A valine on one strand of the target, a DUF3019 domain-containing protein from unclassified Psychrosphaera, lay where all three CDRs of a 114-residue nanobody met its surface. Cysteines and other valines extended this nonpolar patch, and aspartates and lysines bordered it. All structures and binding effects described here were computed by a model, and none is an experimental finding.

Target sequence: MNRFALIVFLTCFVVNAYGVEKPNVLAISPEMCVTHIGKEHCQLEFNIKVEFQDVTDFCIVIDDPHFVDCFVQTDKLLKRYSLPLTESTYLQIKDKNDELLAAQLLSVAKIKAKKTRPRRNLGWVLF

Starting nanobody sequence: QVQLVESGGGLVQAEGSLRLSCLVSGDLFRIGIVGWYRQAPGKQREFVARIDSDGDTKYADSVRGRFTISKDNSKKTLYLQMGSLQPEDTAVYYCRLFSRASYWGQGTQVTVSS

Predicted starting complex, target first:
Amino acid sequence: MNRFALIVFLTCFVVNAYGVEKPNVLAISPEMCVTHIGKEHCQLEFNIKVEFQDVTDFCIVIDDPHFVDCFVQTDKLLKRYSLPLTESTYLQIKDKNDELLAAQLLSVAKIKAKKTRPRRNLGWVLF
Amino acid sequence: QVQLVESGGGLVQAEGSLRLSCLVSGDLFRIGIVGWYRQAPGKQREFVARIDSDGDTKYADSVRGRFTISKDNSKKTLYLQMGSLQPEDTAVYYCRLFSRASYWGQGTQVTVSS
Repeated sequence: MNRFALIVFLTCFVVNAYGVEKPNVLAISPEMCVTHIGKEHCQLEFNIKVEFQDVTDFCIVIDDPHFVDCFVQTDKLLKRYSLPLTESTYLQIKDKNDELLAAQLLSVAKIKAKKTRPRRNLGWVLF
Repeated sequence: QVQLVESGGGLVQAEGSLRLSCLVSGDLFRIGIVGWYRQAPGKQREFVARIDSDGDTKYADSVRGRFTISKDNSKKTLYLQMGSLQPEDTAVYYCRLFSRASYWGQGTQVTVSS
């Protein structure tokens, strides 16, 4: 009768149907910041939209620059932020256990503001 | 370290009022989300109310219109004004600070007698 004890493991792991809920929507606009070479940082102003199927406790997290904004019992969020970026970084959505739910890259593009000479019949392509 | 200390619980008659306070140590109070949860005997802990860093509030449906959450950043104190109390509001009330991690107080007992 004691030969069946080792199969108990399988029944315990199916209870986690409600464990981690990912957002239905993560949308960021704009997700790129353009600045000139030589500038210390690029100030990105963006809107973020986050939606879950049910109310959720979550945080918006960026590691560099350090940024955290948290929400409790929230299923829909539309918010505007302004952040100084020195380099491309991930905006992360984390749950109440600090587990990653979603991420979106915020990009920094640095351009040269040097001698732009108009060419005959050329378009406005400048990098 | 973050510490949360609740006070103001006690015994009150039905239809009565009670004001809970939660003193929060540390710098996270102003930027975190602070709120109240409660746990009645034999039940799961449930959300009551929260207030975010911008002052926006949300309430559980069971308390909306009867309870008012507020905070004072200068005193690092979270409040819950409870009105029109009923026996089903009897629970241990917990203060929570959420900023990537949850920080909990030890709770204060609220008992509503008929």

Residues are numbered sequentially along each chain, not by an antibody scheme. At the start, binder Phe98 in CDR3 lay against target Asp57, Phe58, Cys59, Cys70, Lys96 and that central valine, Val72. On either side of it, binder Arg96 and Arg100 formed salt bridges with target Asp57 and Asp98, respectively. Binder Ile33 in CDR1, Phe47 in the framework, and Arg50 and Lys58 in CDR2 lined the target strand from Cys70 to Gln73. Each trial was compared with the working design, the best found up to that point.

In trial 1, Phe98Lys+Ser99Ile gave a large loss of predicted affinity. The mutations replaced the broadly contacting CDR3 ring with a flexible, charged chain and enlarged the adjacent serine, which had only grazed target Cys70. The variant could not be placed reliably on the target, and the trial did not separate the two effects.

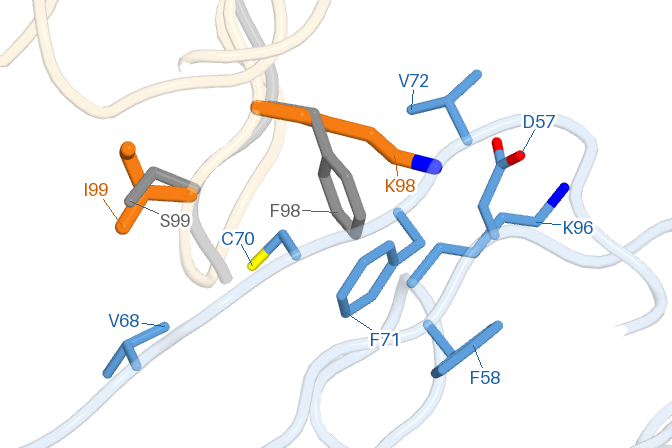
Phe98Lys+Ser99Ile is overlaid on the earlier pose, with old side chains in gray, new ones in orange, and target residues, including Asp57, Cys70 and Val72, in blue. In every panel, a dashed line is a polar contact in that particular model; some don't hold up in repeat predictions, and the text doesn't count them.

In trial 2, the Arg30Ser variant's modelled grip on the target was about as tight as before. Neither side chain at this CDR1 position made a lasting target contact, which probably explained the tolerance. A hydrogen bond appeared between binder Arg50 and target Thr74 without evident benefit, and the mutation was not kept.

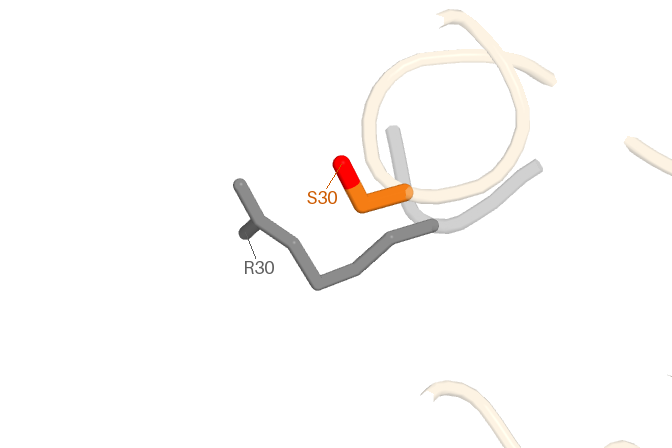
Arg30Ser is shown with no target residue close enough to be drawn.

In trial 3, Lys58Met appeared in the model to leave the nanobody worse at binding. The CDR2 lysine had rested against target Gln73 and hydrogen-bonded to its backbone. Methionine has a similar reach but no charged amino group, so lost polar character may have been the cost, although the variant's own contacts were uncertain.

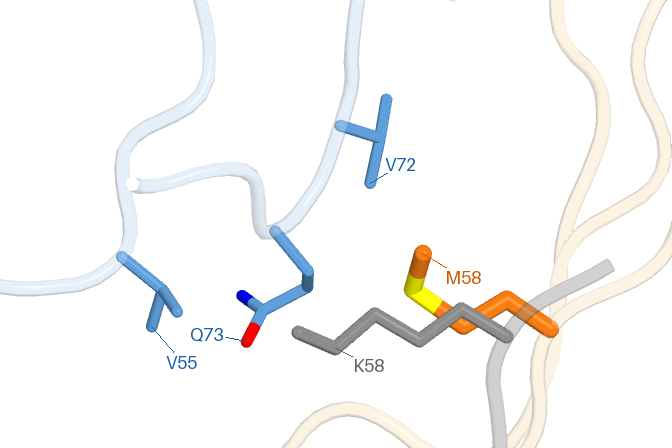
Lys58Met is shown beside target Val55, Val72 and Gln73.

Ile33Leu, in trial 4, produced a steep fall in predicted affinity. The CDR1 isoleucine had sat against target Cys70 and Val72, whereas the leucine variant had no dependable bound position. Because the two residues match in size and are both nonpolar, the result pointed to shape: moving the branch one carbon outward may have spoiled the fit.

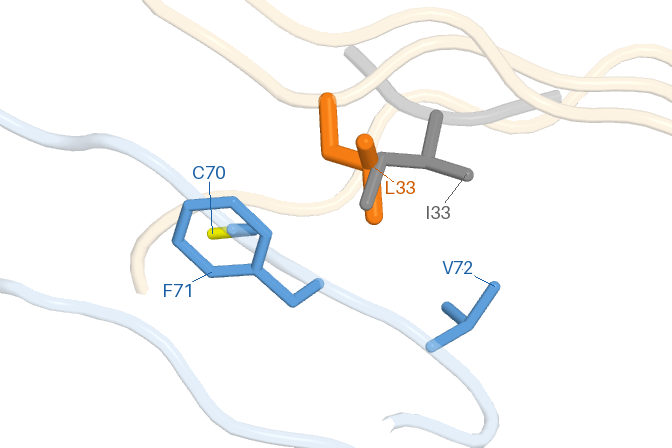
Ile33Leu is shown with target Cys70, Phe71 and Val72.

With Lys58His+Arg100Phe in trial 5, the computed grip was far looser, and no reliable complex emerged. Besides pairing with target Asp98, binder Arg100 had touched target Val61 and Val68 and lain near the like charge of Lys94. Phenylalanine could in principle suit the valines but could not form the salt bridge, while histidine shortened the side chain reaching target Gln73. Either change could have been responsible.

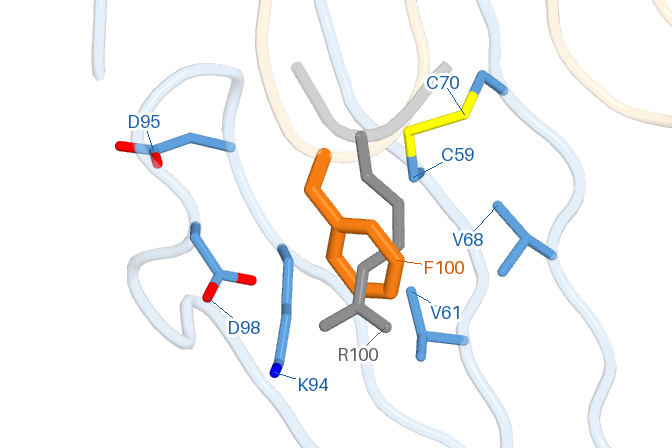
Arg100Phe is shown among target Val61, Val68, Lys94 and Asp98.

In trial 6, Phe98Ile+Arg100Tyr left the nanobody much worse at binding in the model. CDR3 lost its flat ring over target Cys59, Cys70 and Val72, together with the charge that had paired with target Asp98. The new contacts could not be established, and neither could each mutation's share of the loss.

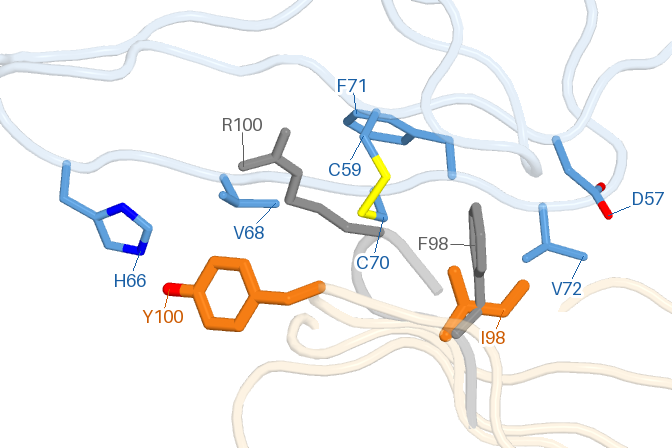
Phe98Ile+Arg100Tyr is overlaid on the earlier pose near target Cys59, Val68, Cys70 and Val72.

Trial 7 introduced Ile33His+Arg96Gly, and predicted affinity dropped sharply. A polar ring replaced the aliphatic side chain facing target Cys70 and Val72, while glycine removed the salt bridge to target Asp57 and may have loosened the base of CDR3. Both were plausible causes, but the model settled on no arrangement that could distinguish them.

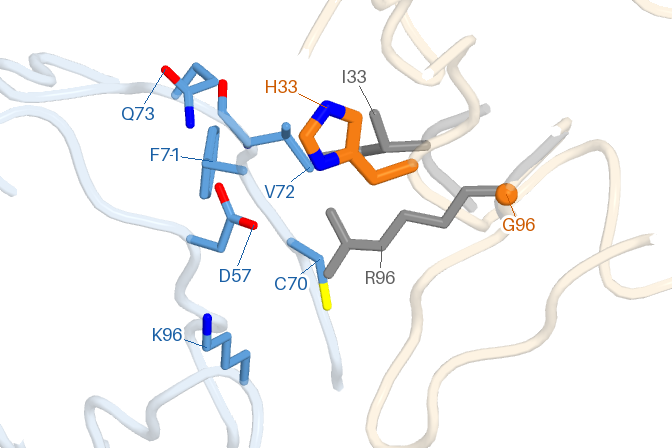
Ile33His+Arg96Gly is superimposed on the earlier pose with target Asp57, Cys70 and Val72.

The Arg50Ile+Lys58Leu variant of trial 8 was predicted to hold the target far more loosely. The two basic CDR2 residues had hydrogen-bonded to the target backbone at Val72 and Gln73, respectively. Aliphatic side chains cannot donate such bonds, which may explain why the pair left no well-defined complex.

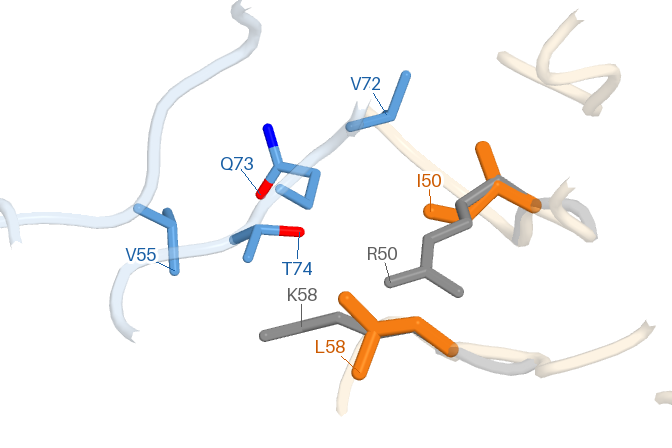
Arg50Ile+Lys58Leu is laid onto the earlier pose beside target Val55, Val72, Gln73 and Thr74.

In trial 9, Ser99Ile alone appeared to make the modelled nanobody a much poorer binder. The serine's marginal contact with target Cys70 did not account for so large an effect, and the variant's placement was unresolved. A bulkier residue may have crowded the interface or reshaped CDR3. This half of the trial 1 pair was therefore damaging by itself.

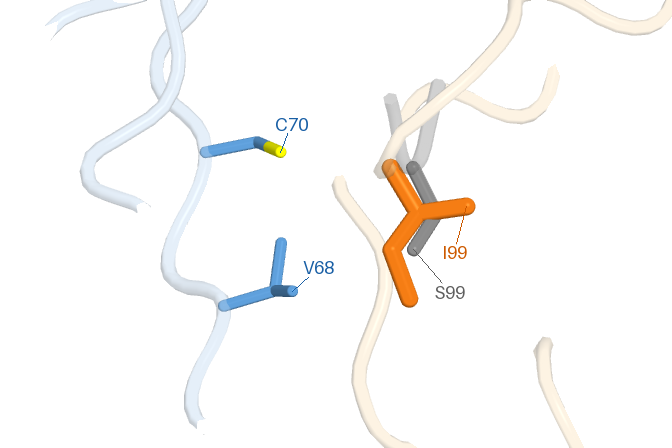
Ser99Ile is overlaid on the earlier pose next to target Val68 and Cys70.

Phe98Gln, in trial 10, brought a large loss of predicted affinity. The phenylalanine had spanned the middle of the site, including target Phe58, Cys59, Cys70 and Val72, and with glutamine no trustworthy binding geometry remained. A flexible, polar amide was probably a poor substitute for a ring on this largely nonpolar surface.

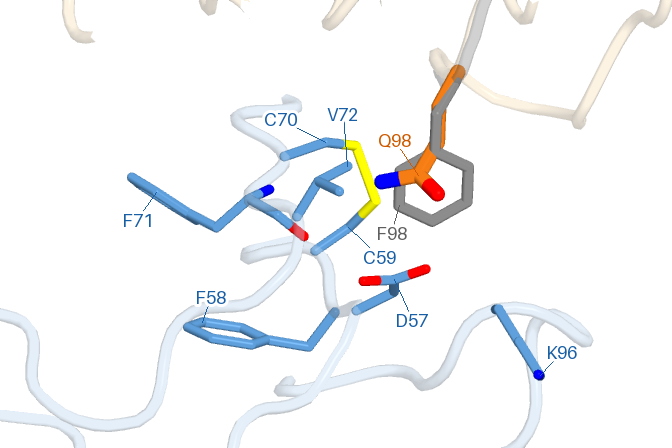
Phe98Gln is superimposed on the earlier pose among target Phe58, Cys59, Cys70 and Val72.

In trial 11, the Arg30Ser+Val34Leu variant's predicted grip was tighter than before. Neither CDR1 position touched the target consistently before or after, so the contacts did not explain the gain. Since Arg30Ser alone had been neutral, Val34Leu or its combination with the serine was the likely source, perhaps through packing within the nanobody next to residue 33. Both mutations entered the working design.

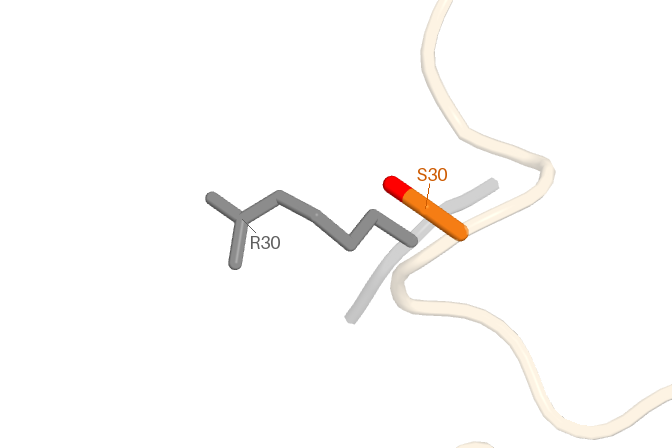
The Arg30Ser mutation of this pair is shown, with no target residue near enough to draw.

In trial 12, Arg50Val+Arg100Gln appeared in the model to leave binding neither better nor worse. Binder Val50 still touched target Val72 but lost the backbone hydrogen bond. Binder Gln100 kept target Val68 and gave up Val61 and the Asp98 salt bridge, but it also removed the like charge near Lys94. Meanwhile, binder Lys58 gained hydrogen bonds to target Thr74 and the Val72 backbone. These gains and losses may have cancelled, and the pair was not carried forward.

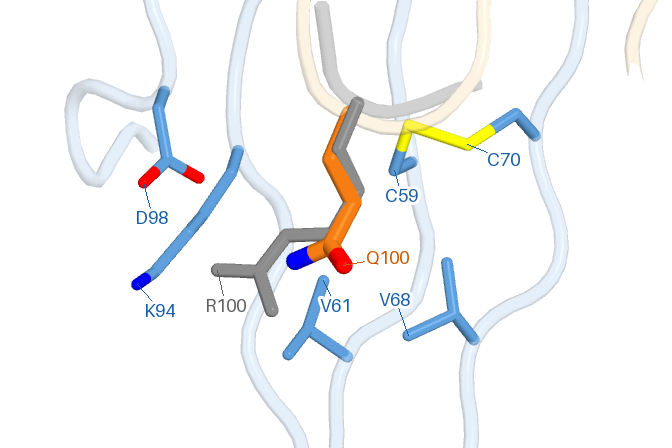
Arg100Gln is shown with target Val61, Val68, Lys94 and Asp98.

Ser99Phe, in trial 13, lowered predicted affinity greatly. A large ring replaced the small CDR3 residue that had just brushed target Cys70, and the complex became uncertain. Together with Ser99Ile, this suggested that the position had little room for nonpolar bulk, or that the loop depended on the serine itself.

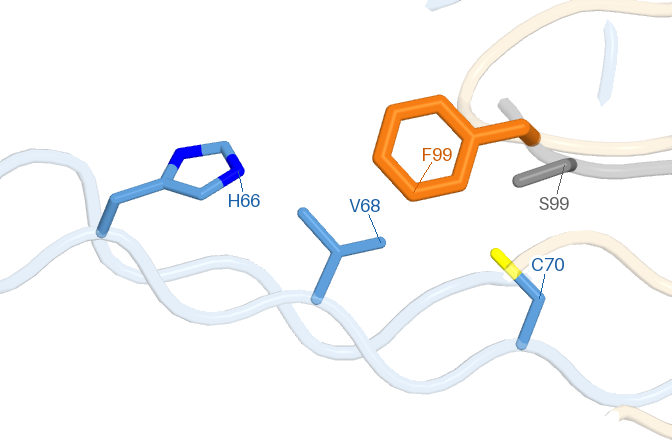
Ser99Phe is shown near target His66, Val68 and Cys70.

With Ile33Trp+Arg100Asn in trial 14, the expected hold on the target was much weaker, and the new contacts could not be assigned. Tryptophan was probably too large for the space against target Cys70 and Val72, while the short, neutral asparagine could not make the salt bridge to target Asp98. Earlier results cast more suspicion on binder position 33, but neither mutation was tested alone.

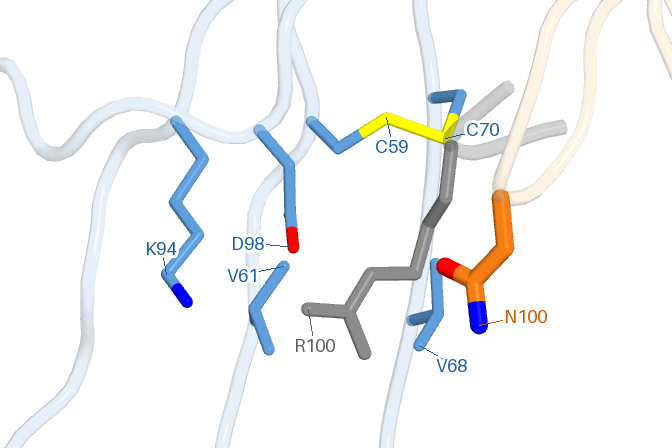
Arg100Asn is laid onto the earlier pose near target Val61, Val68, Lys94 and Asp98.

In trial 15, Asp54Ser left the nanobody far worse at binding in the model. This CDR2 aspartate had made only glancing contact with target Lys79, and the variant had no clear bound orientation, so direct contacts explained little. Opposite charges attract over a distance, however, and the neutral serine may have forfeited a useful pull toward that lysine.

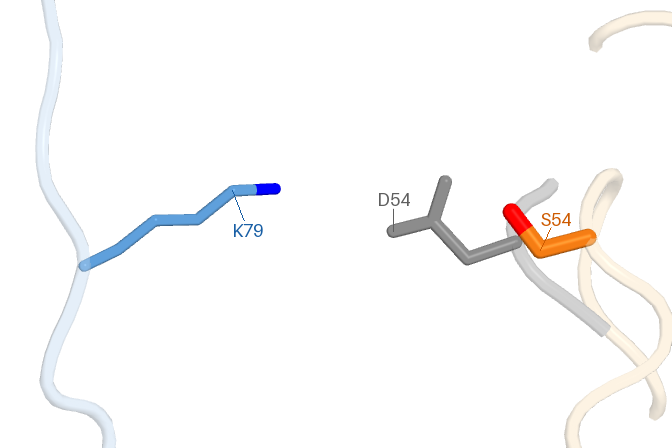
Asp54Ser is shown with target Lys79.

Ile33Val, in trial 16, gave a large gain in predicted affinity. Valine touched target Cys70 and Val72 as isoleucine had, while binder Arg50 gained a hydrogen bond to target Thr74 and binder Asp54 formed a salt bridge with target Lys79. Valine retains the branch next to the backbone but is one carbon smaller, which may have let CDR2 settle closer to its partners. The mutation joined the working design.

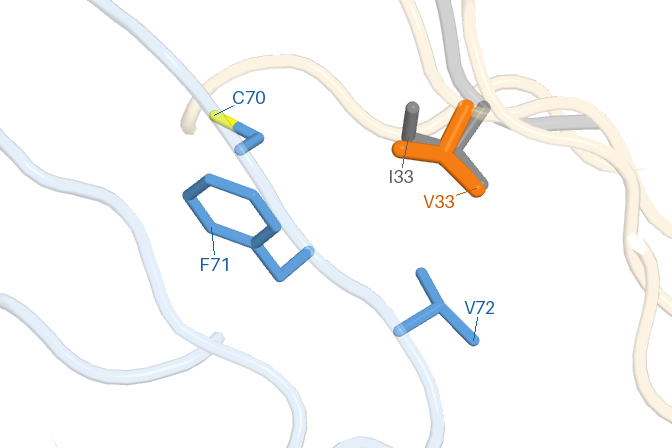
Ile33Val is shown against target Cys70, Phe71 and Val72.

In trial 17, the Arg50Leu+Arg100Tyr variant's modelled grip was far looser, with no dependable placement. Leucine could not reproduce the arginine's hydrogen bonds to target Val72 and Thr74, and tyrosine had no charge to offer target Asp98. Both arginines had been replaced without net cost in trial 12, so the shapes of the substitutes, or the changed working design, probably mattered as well as the lost charges.

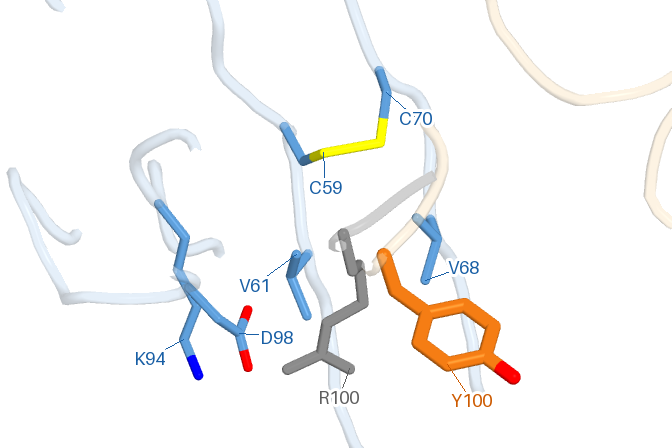
Arg100Tyr is overlaid on the earlier pose among target Val61, Val68, Lys94 and Asp98.

In trial 18, Phe98Trp appeared in the model to make binding much worse. The side chain remained aromatic, yet the contacts around target Cys59, Cys70 and Val72 gave way to an uncertain complex. Alongside Phe98Gln, this implied that the site favored the size and shape of phenylalanine as well as its nonpolar face.

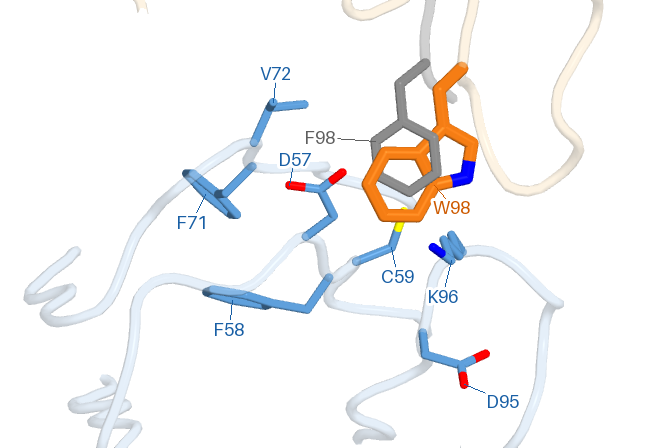
Phe98Trp is shown with target Asp57, Phe58, Cys59, Val72 and Lys96.

The best design overall carried Arg30Ser+Ile33Val+Val34Leu. It was predicted to bind far better than the starting nanobody, and its interface was modelled with confidence.

Final sequence: QVQLVESGGGLVQAEGSLRLSCLVSGDLFSIGVLGWYRQAPGKQREFVARIDSDGDTKYADSVRGRFTISKDNSKKTLYLQMGSLQPEDTAVYYCRLFSRASYWGQGTQVTVSS

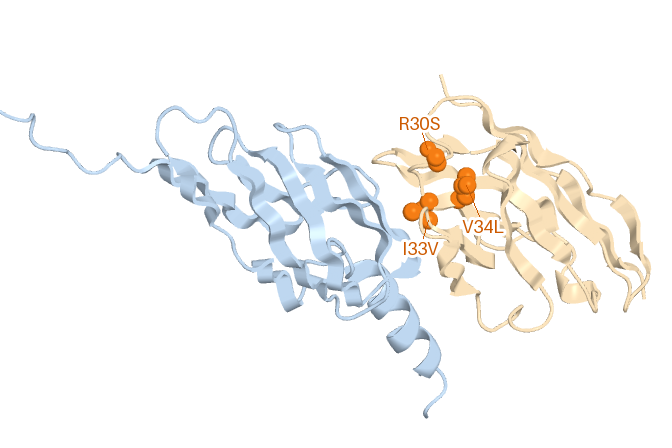
The whole final complex is shown with the target in pale blue, the binder in pale orange, and the side chains changed by Arg30Ser+Ile33Val+Val34Leu as orange spheres.

Taken together, the predictions favored a closely fitted nonpolar center over target Cys70 and Val72. This meant phenylalanine at binder position 98 and a small, beta-branched residue at 33, where valine was the best of those tried. Serine was preferred at 99, and leucine at 34, introduced with serine at 30, appeared to help without steady target contact.

Around that center, the favored design paired binder Asp54 with target Lys79, binder Arg96 with target Asp57, and binder Arg100 with target Asp98. Binder Arg50 hydrogen-bonded to target Val72 and Thr74, while binder Phe47 and Lys58 lay against target Gln73, the lysine no longer bonding to its backbone. Single mutations supported keeping Asp54 and Lys58. The evidence for the arginines was weaker, because they were changed only in pairs and Arg50Val+Arg100Gln was tolerated, and Phe47 was never varied.

The predictions argued against leucine at binder position 33, a polar or larger residue at 98, nonpolar bulk at 99, and removal of the charge at 54 or 58. Rings at 33 or 100 also fared poorly every time, although always alongside another mutation.